# A nanobody against a DNA polymerase beta-like N-terminal domain

The surface this binder covers is mostly helical, edged with loops, and carries a mixture of charged and greasy side chains. It belongs to a DNA polymerase beta-like N-terminal domain-containing protein from a Dehalococcoidia bacterium.

Target sequence: MVSNKEIAELFDSMASLLEIKGDSIFKIRAYRRAARIIEQLPTPLEQAIKDGVNLMSIPGIGKAISNKIEEMVSTGKVATYERLKGELSPRNL

Starting nanobody: QVQLVETGGGLVQTGGSLRLSCKASGRTSSLSAVGWFRQAPGKERDFVAKIGLRFGVETYADSVKGRFTISRDNASNMVYLLMNNLKPEDTAVYYCAARAGTDSELKRPSEVDYWGQGTQVTVSS

Folding the sequences together gives this model.
Amino acid sequence: MVSNKEIAELFDSMASLLEIKGDSIFKIRAYRRAARIIEQLPTPLEQAIKDGVNLMSIPGIGKAISNKIEEMVSTGKVATYERLKGELSPRNL
Amino acid sequence: QVQLVETGGGLVQTGGSLRLSCKASGRTSSLSAVGWFRQAPGKERDFVAKIGLRFGVETYADSVKGRFTISRDNASNMVYLLMNNLKPEDTAVYYCAARAGTDSELKRPSEVDYWGQGTQVTVSS
Repeated sequence: MVSNKEIAELFDSMASLLEIKGDSIFKIRAYRRAARIIEQLPTPLEQAIKDGVNLMSIPGIGKAISNKIEEMVSTGKVATYERLKGELSPRNL
Repeated sequence: QVQLVETGGGLVQTGGSLRLSCKASGRTSSLSAVGWFRQAPGKERDFVAKIGLRFGVETYADSVKGRFTISRDNASNMVYLLMNNLKPEDTAVYYCAARAGTDSELKRPSEVDYWGQGTQVTVSS
């Protein structure tokens, strides 16, 4: 089971990776805002998904963020996060 | 029940690199997160980085983002901290830290269930 705290950490981590890359400030801010919203939700997102709640009905949660939440809950991985980590893997030399 | 042993500390010049290793042994299947803290003389233990063991989500302190990388090898129960572009302010004793149970939060010393004995990292100018 994935907690809202773990989901929020995912979005904060993606925002941090985007900051390192120098990516769009709008994308970075969207992920940071989503993390704060998710941390403060009264109900677990995993339960909301099981109950058929449309995650886009949550203010500040758009389609892209909703899709990533559903991906995390269903598979335990988010392809975007794995790609960002791979792009930023340092070489020892 | 869980023992953590750090290796890889030492003396390095500014701009250099080190890789710290943490070997976990004992009841390691009970762990939810492993990470690193550091303590400079006269200071409290500060969070450096952690990795959640279920989902692999990596979290970094702002002061090390882009320079340090945490990784794990589940087969050997090893967690690594690759430290690049080291600065004198990175000088500290580095502690491997672990949390047991289902909660993977590991950013404050109060959240740590197991500590290693520490390894000294000294960055000379």

Every structure and every change in binding described here is a computer prediction, with nothing measured at the bench. Residues are numbered sequentially along each chain, without an antibody numbering scheme. Each round makes a replacement in the incumbent, the best design so far. The first incumbent is the starting nanobody, which cannot be placed on the target with confidence.

## The CDR2 loop

Would F55L disrupt binding to the target? No, predicted binding looks undisturbed. Leucine keeps this CDR2 position hydrophobic while giving up the aromatic ring. Neither version has a dependable placement, so the tie says little about what the position needs, and Phe55 stays.

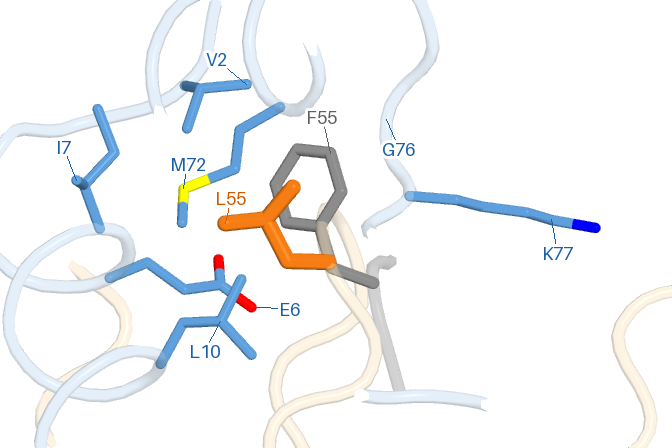
F55L near target Val2, Glu6, Leu10, Met72 and Gly76, with the old side chain gray, the new one orange and the target's residues blue. Throughout, dashed lines are the polar contacts of just the one model drawn; the text follows the consensus of the predictions, so the two can differ.

Would G56T leave the nanobody binding any differently from the incumbent? Yes, it is predicted to bind more weakly. Threonine puts a branched side chain where glycine had none, but with both poses uncertain, no contact explains the loss. Gly56 is kept.

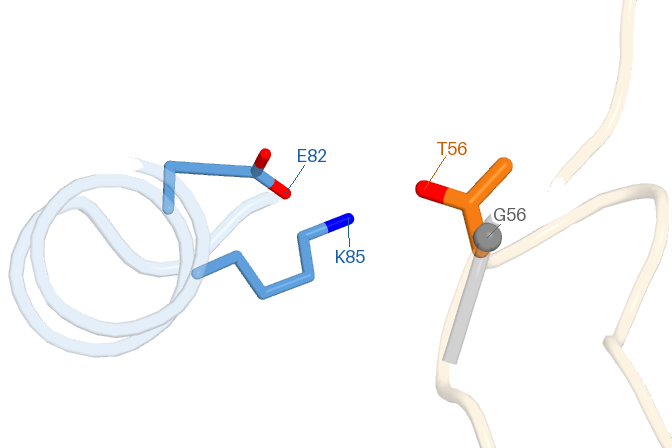
G56T with target Glu82 and Lys85.

Does T59I compromise binding relative to the incumbent? Yes, the prediction is that it does. Isoleucine keeps threonine's branching but trades its hydroxyl for more hydrocarbon. The binder still has no settled position from which to read a cause, and Thr59 remains.

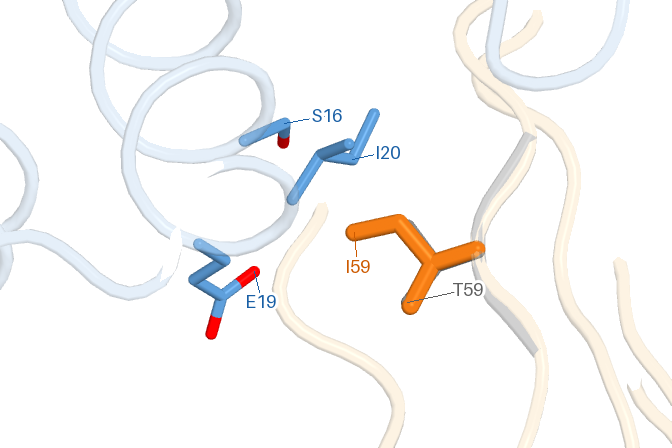
T59I near target Ser16, Glu19 and Ile20, with the old binder laid onto the new pose.

Does the R54L variant bind more tightly than the incumbent? No, it is expected to bind less tightly. The replacement strips CDR2 of a positive charge and a hydrogen bond donor. Either might matter, though the poses are too uncertain to tell, and Arg54 is retained.

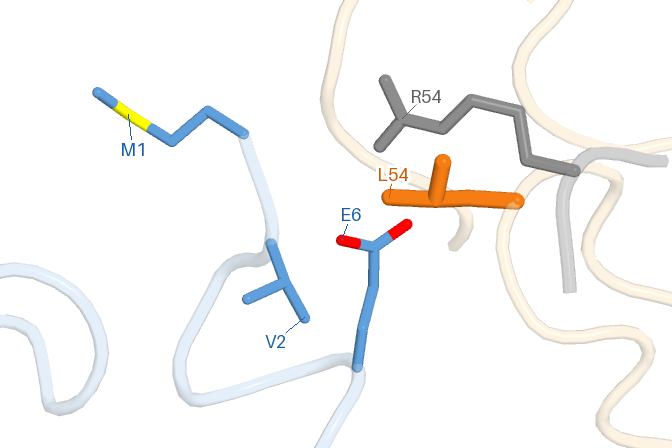
R54L with target Met1, Val2 and Glu6.

## Position 104 in CDR3 and position 59 in CDR2

In deciding which designs to keep, should we expect S104R to bind worse than the incumbent? Yes, it is predicted to be worse. A small polar residue in CDR3 becomes long and positively charged. No reliable pose emerges to show why that hurts, and the variant is dropped.

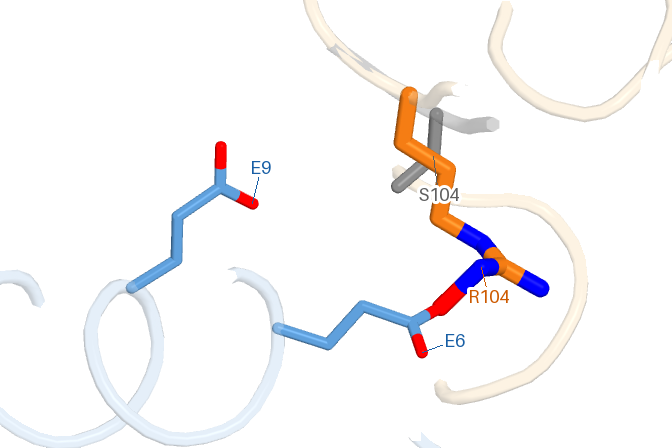
S104R with target Glu6 and Glu9.

Would the T59D variant outcompete the incumbent for the target? No, by the prediction it would lose. The binder's Thr59 has now done better than both a greasy substitute and an acidic one, although without a trustworthy placement the reason stays unknown.

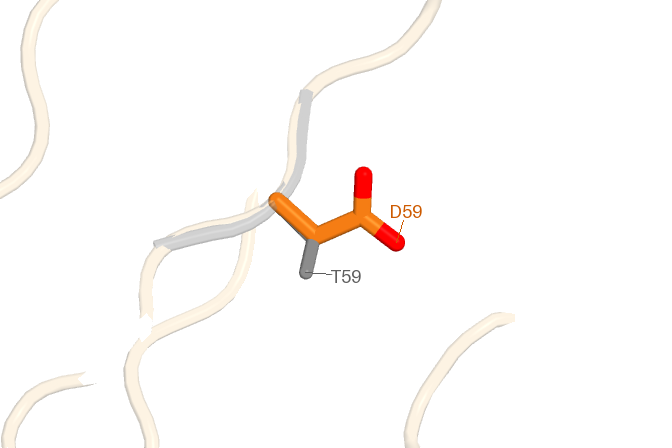
T59D, with the old binder laid onto the new pose and no target residue close enough to be drawn.

Would S104T disrupt binding to the target? No, it enhances predicted binding, and the nanobody now takes up a definite pose. Thr104 only grazes the target's Glu6, which seems too little to explain the gain. Threonine keeps serine's hydroxyl and adds a methyl group, so it may help by steadying CDR3. This variant becomes the incumbent.

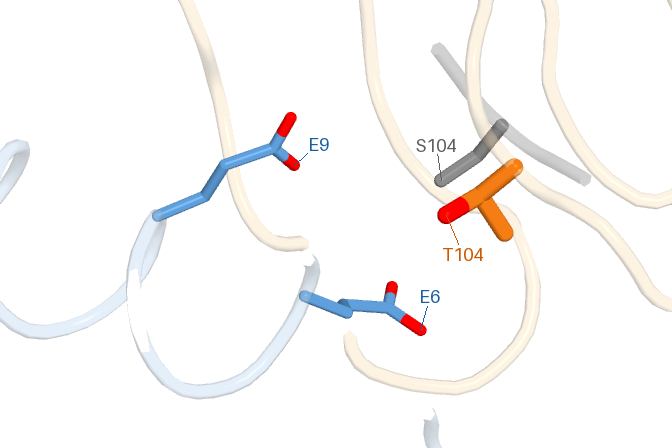
S104T with target Glu6 and Glu9.

## Around the target's first helix

Would V57A leave the nanobody binding any differently? Yes, more weakly, according to the prediction. The binder's Val57 rests against the target's Glu9 and Leu10, and with alanine the pose becomes uncertain. The shorter side chain probably cannot cover that stretch of helix, so the replacement is discarded.

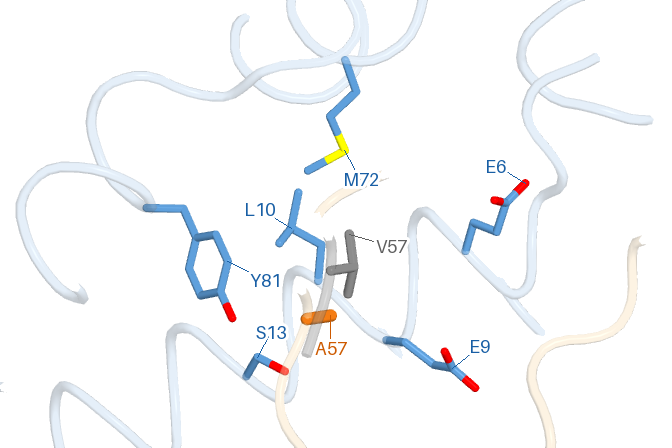
V57A with target Glu9, Leu10, Ser13, Met72 and Tyr81.

Does F55M compromise binding relative to the incumbent? Yes, and the predicted loss is large. The binder's Phe55 nestles among the target's Val2, Glu6, Met72 and Gly76, whereas the methionine variant has no dependable placement. Methionine is hydrophobic too, which suggests that the shape of the flat, rigid ring matters. Phe55 stays.

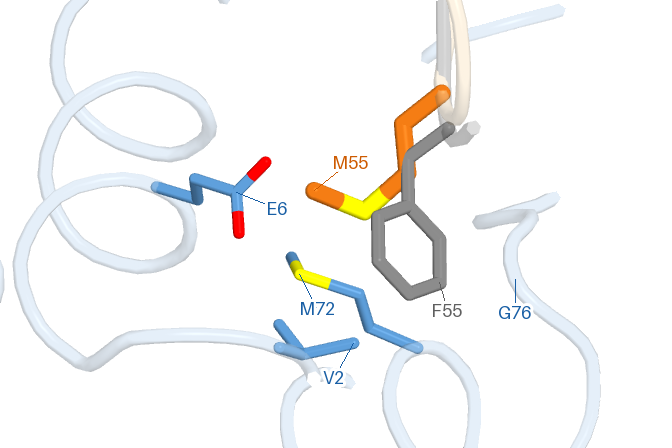
F55M with target Val2, Glu6, Met72 and Gly76.

Does the E105Y variant bind more tightly than the incumbent? No, about as tightly in the prediction. Glu105 in CDR3 lies against the target's Lys5 and forms a salt bridge with it, but also sits near the like charge of the target's Glu9. Tyrosine keeps the packing while shedding both the attraction and the repulsion, which may cancel out. The incumbent is unchanged.

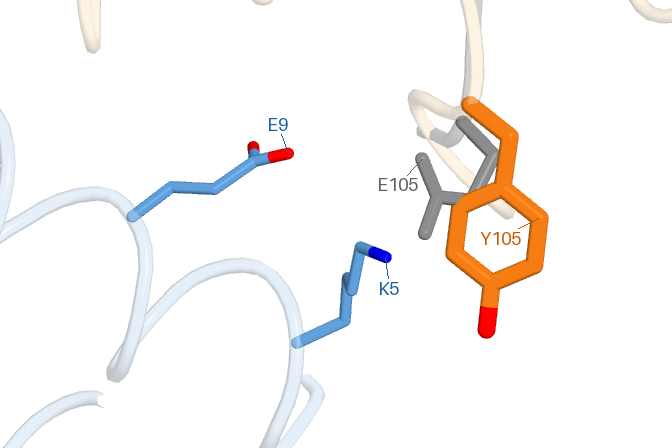
E105Y with target Lys5 and Glu9.

Should K50T be expected to bind worse than the incumbent? Yes, far worse by the prediction. Lys50 in CDR2 makes a salt bridge with the target's Glu9. Threonine is short and uncharged, and with it the binder loses its defined position. That charge pair is probably an anchor, and Lys50 is kept.

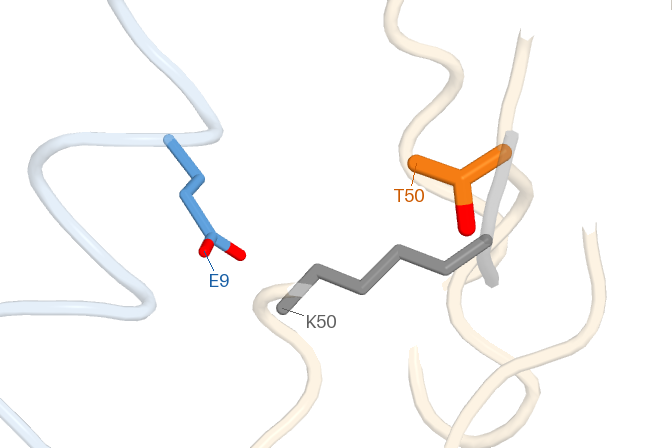
K50T with target Glu9.

Would the V57I variant outcompete the incumbent? Yes, it is predicted to win by a wide margin. The binder's Ile57 touches the same target residues as valine did, Glu9 and Leu10. Its extra carbon presumably fills the space against them more completely, a reading that fits the loss with alanine. V57I joins S104T in the new incumbent.

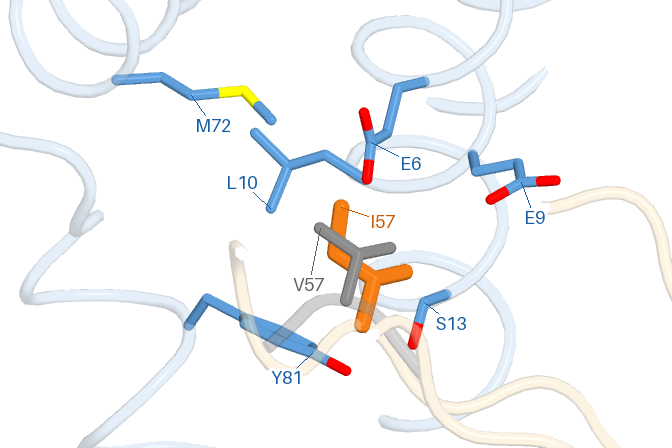
V57I with target Glu9, Leu10, Ser13, Met72 and Tyr81.

## The patch at target Val2 and Met72

Would F55W disrupt binding to the target? Yes, predicted binding is badly disrupted. Tryptophan still meets the target's Val2, Met72 and Gly76 but loses phenylalanine's contact with Glu6. Elsewhere, the binder's framework Lys65 comes to lie against target Ser16, without rescuing the variant. The larger ring system probably fits this patch poorly, and it is not adopted.

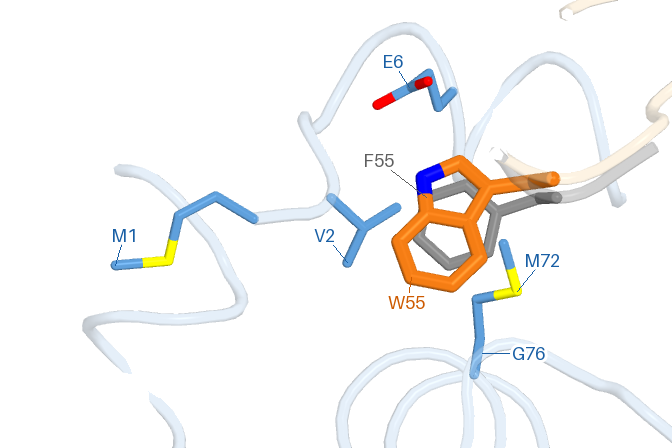
F55W with target Met1, Val2, Glu6, Met72 and Gly76.

Would F55R leave the nanobody binding any differently? Yes, it is modelled as binding more weakly. Arginine makes a salt bridge with the target's Glu6 and a hydrogen bond to the backbone of Met1, and it still lies against Val2 and Met72. However, phenylalanine's packing against Glu6 and Gly76 is gone. The new polar contacts apparently do not repay the lost fit, so Phe55 holds its place.

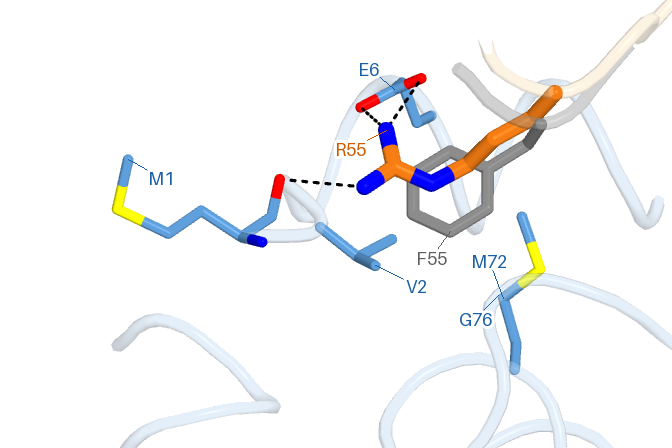
F55R with target Met1, Val2, Glu6, Met72 and Gly76.

## CDR2 positions 56 to 58 and target Lys85

Does E58I compromise binding relative to the incumbent? No, it is a large predicted improvement. The binder's Glu58 makes backbone hydrogen bonds to the target's Ser13 and Tyr81, leans on Lys85 and forms a salt bridge with it. Isoleucine keeps everything but the salt bridge. Its hydrocarbon may suit the long aliphatic stem of that lysine, and exposed salt bridges often contribute little.

Contacts shift elsewhere too. The binder's Lys65 exchanges a hydrogen bond to target Ser16 for a salt bridge with Glu19 and contact with Ile20. The binder's Asp103 gains a salt bridge to target Lys5, while its Glu105 stops packing against that lysine. Some of the benefit may come from this wider resettling. E58I is carried forward.

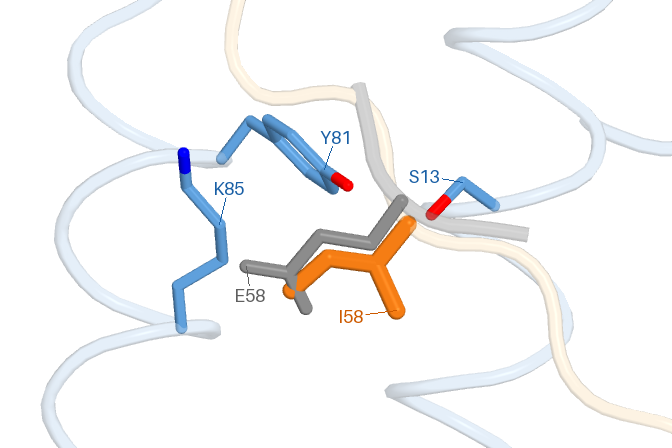
E58I with target Ser13, Tyr81 and Lys85.

Does the I57K variant bind more tightly than the incumbent? No, it is predicted to bind far less tightly. The binder's Ile57 sits against the target's Glu9 and Leu10, and with lysine no reliable pose remains. A positive charge might seem a match for Glu9, but this spot appears to need compact hydrophobic bulk. Ile57 stays.

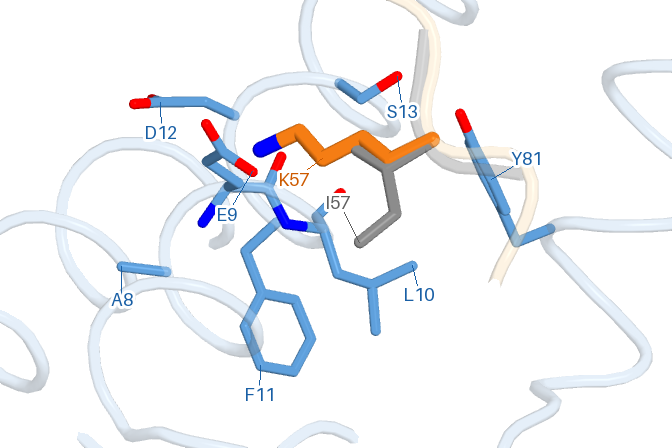
I57K with target Glu9, Leu10, Ser13 and Tyr81, the variant laid onto the earlier design's pose.

Should G56I be expected to bind worse than the incumbent? Yes, the prediction is far worse. The binder's Gly56 hydrogen bonds through its backbone to the target's Lys85, and the isoleucine variant cannot be placed with confidence. That bond needs no particular side chain, so the contacts leave the loss unexplained. The variant is set aside.

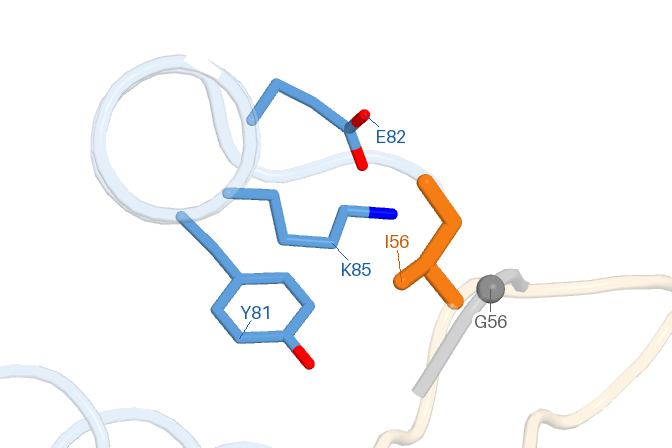
G56I with target Tyr81, Glu82 and Lys85, the variant laid onto the earlier design's pose.

Would the G56F variant outcompete the incumbent? Plausibly not, as the two are predicted to be evenly matched. Phenylalanine keeps the backbone hydrogen bond to target Lys85 and adds no contact of its own. Size alone therefore cannot account for the isoleucine result. The incumbent keeps Gly56.

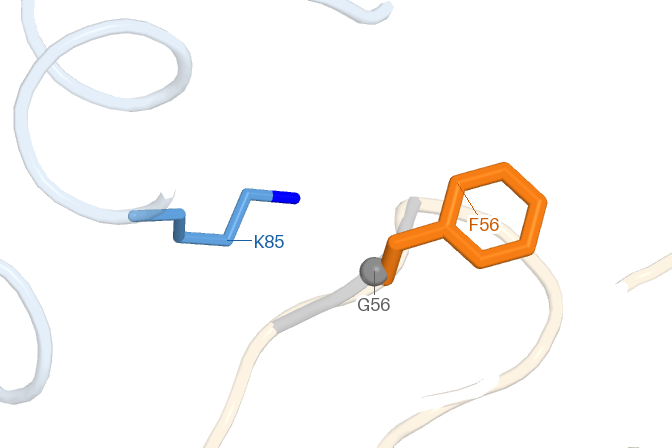
G56F with target Lys85.

Would G56T, made in the present incumbent, disrupt binding? No, predicted binding looks undisturbed. The backbone bond to target Lys85 survives, and the binder's Lys65 picks up contact with target Ser16. The same replacement set the starting nanobody back, so its effect depends on the surrounding design. Threonine branches close to the backbone just as isoleucine does, so branching alone does not explain the isoleucine result either. Gly56 stays.

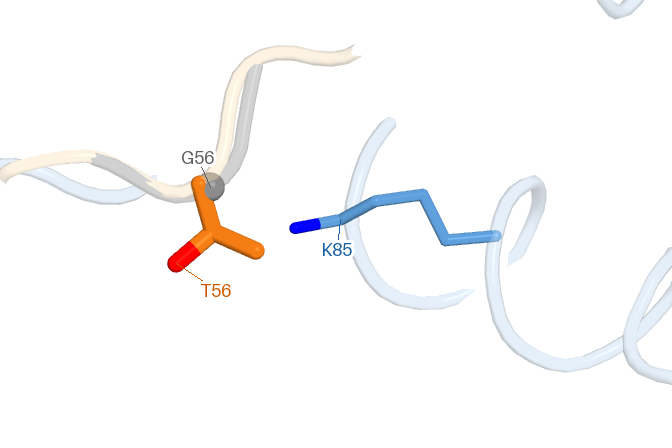
G56T with target Lys85.

## The assembled interface

The best design overall is V57I+E58I+S104T. It has a confidently modelled interface and is predicted to bind far better than the starting nanobody.

Final sequence: QVQLVETGGGLVQTGGSLRLSCKASGRTSSLSAVGWFRQAPGKERDFVAKIGLRFGIITYADSVKGRFTISRDNASNMVYLLMNNLKPEDTAVYYCAARAGTDTELKRPSEVDYWGQGTQVTVSS

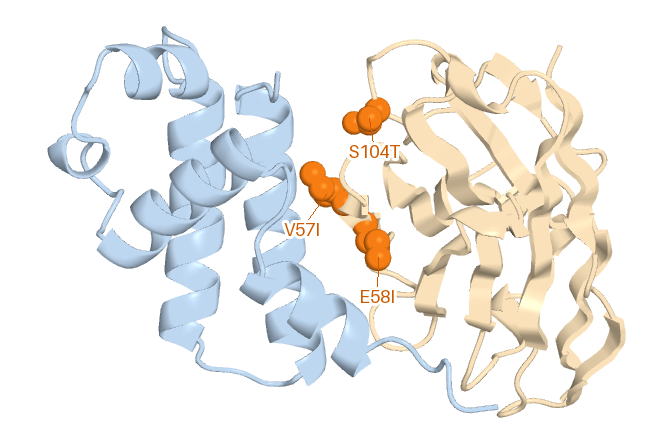
The whole final complex, with the target pale blue, the binder pale orange and the side chains changed by V57I+E58I+S104T as orange spheres.

What does this target want from a binder? The predictions favor a CDR2 with closely fitted hydrophobic side chains: Phe55 among target Val2, Glu6, Met72 and Gly76, Ile57 against Glu9 and Leu10, and Ile58 along Lys85. Backbone hydrogen bonds accompany that packing, from binder position 58 to target Ser13 and Tyr81, and from position 56 to Lys85. Glycine suffices at 56, where phenylalanine and threonine are tolerated in the improved design but add nothing.

Around that core, the predictions favor a positive Lys50 paired with target Glu9, and a small polar Thr104, which hydrogen bonds to the same glutamate in the final design. The binder's Arg54, which bonds to the backbone of target Met1, and its Thr59 are best left alone, though both were tested only in the starting design. The binder's Asp103 and Glu105 pair with target Lys5, but the charge at 105 appears dispensable. The framework also touches the target, with Lys65 at Glu19 and Ile20, close to the like charge of Arg32, and with Thr69 and Leu82 at Pro90. None of those framework positions was varied.

The predictions disfavor methionine, tryptophan or arginine at binder position 55, a smaller or charged residue at 57, isoleucine at 56, arginine at 104 and the loss of Lys50. They also caution against chasing every charge pair, since F55R gains a salt bridge and falls behind, while E58I gives one up and moves well ahead.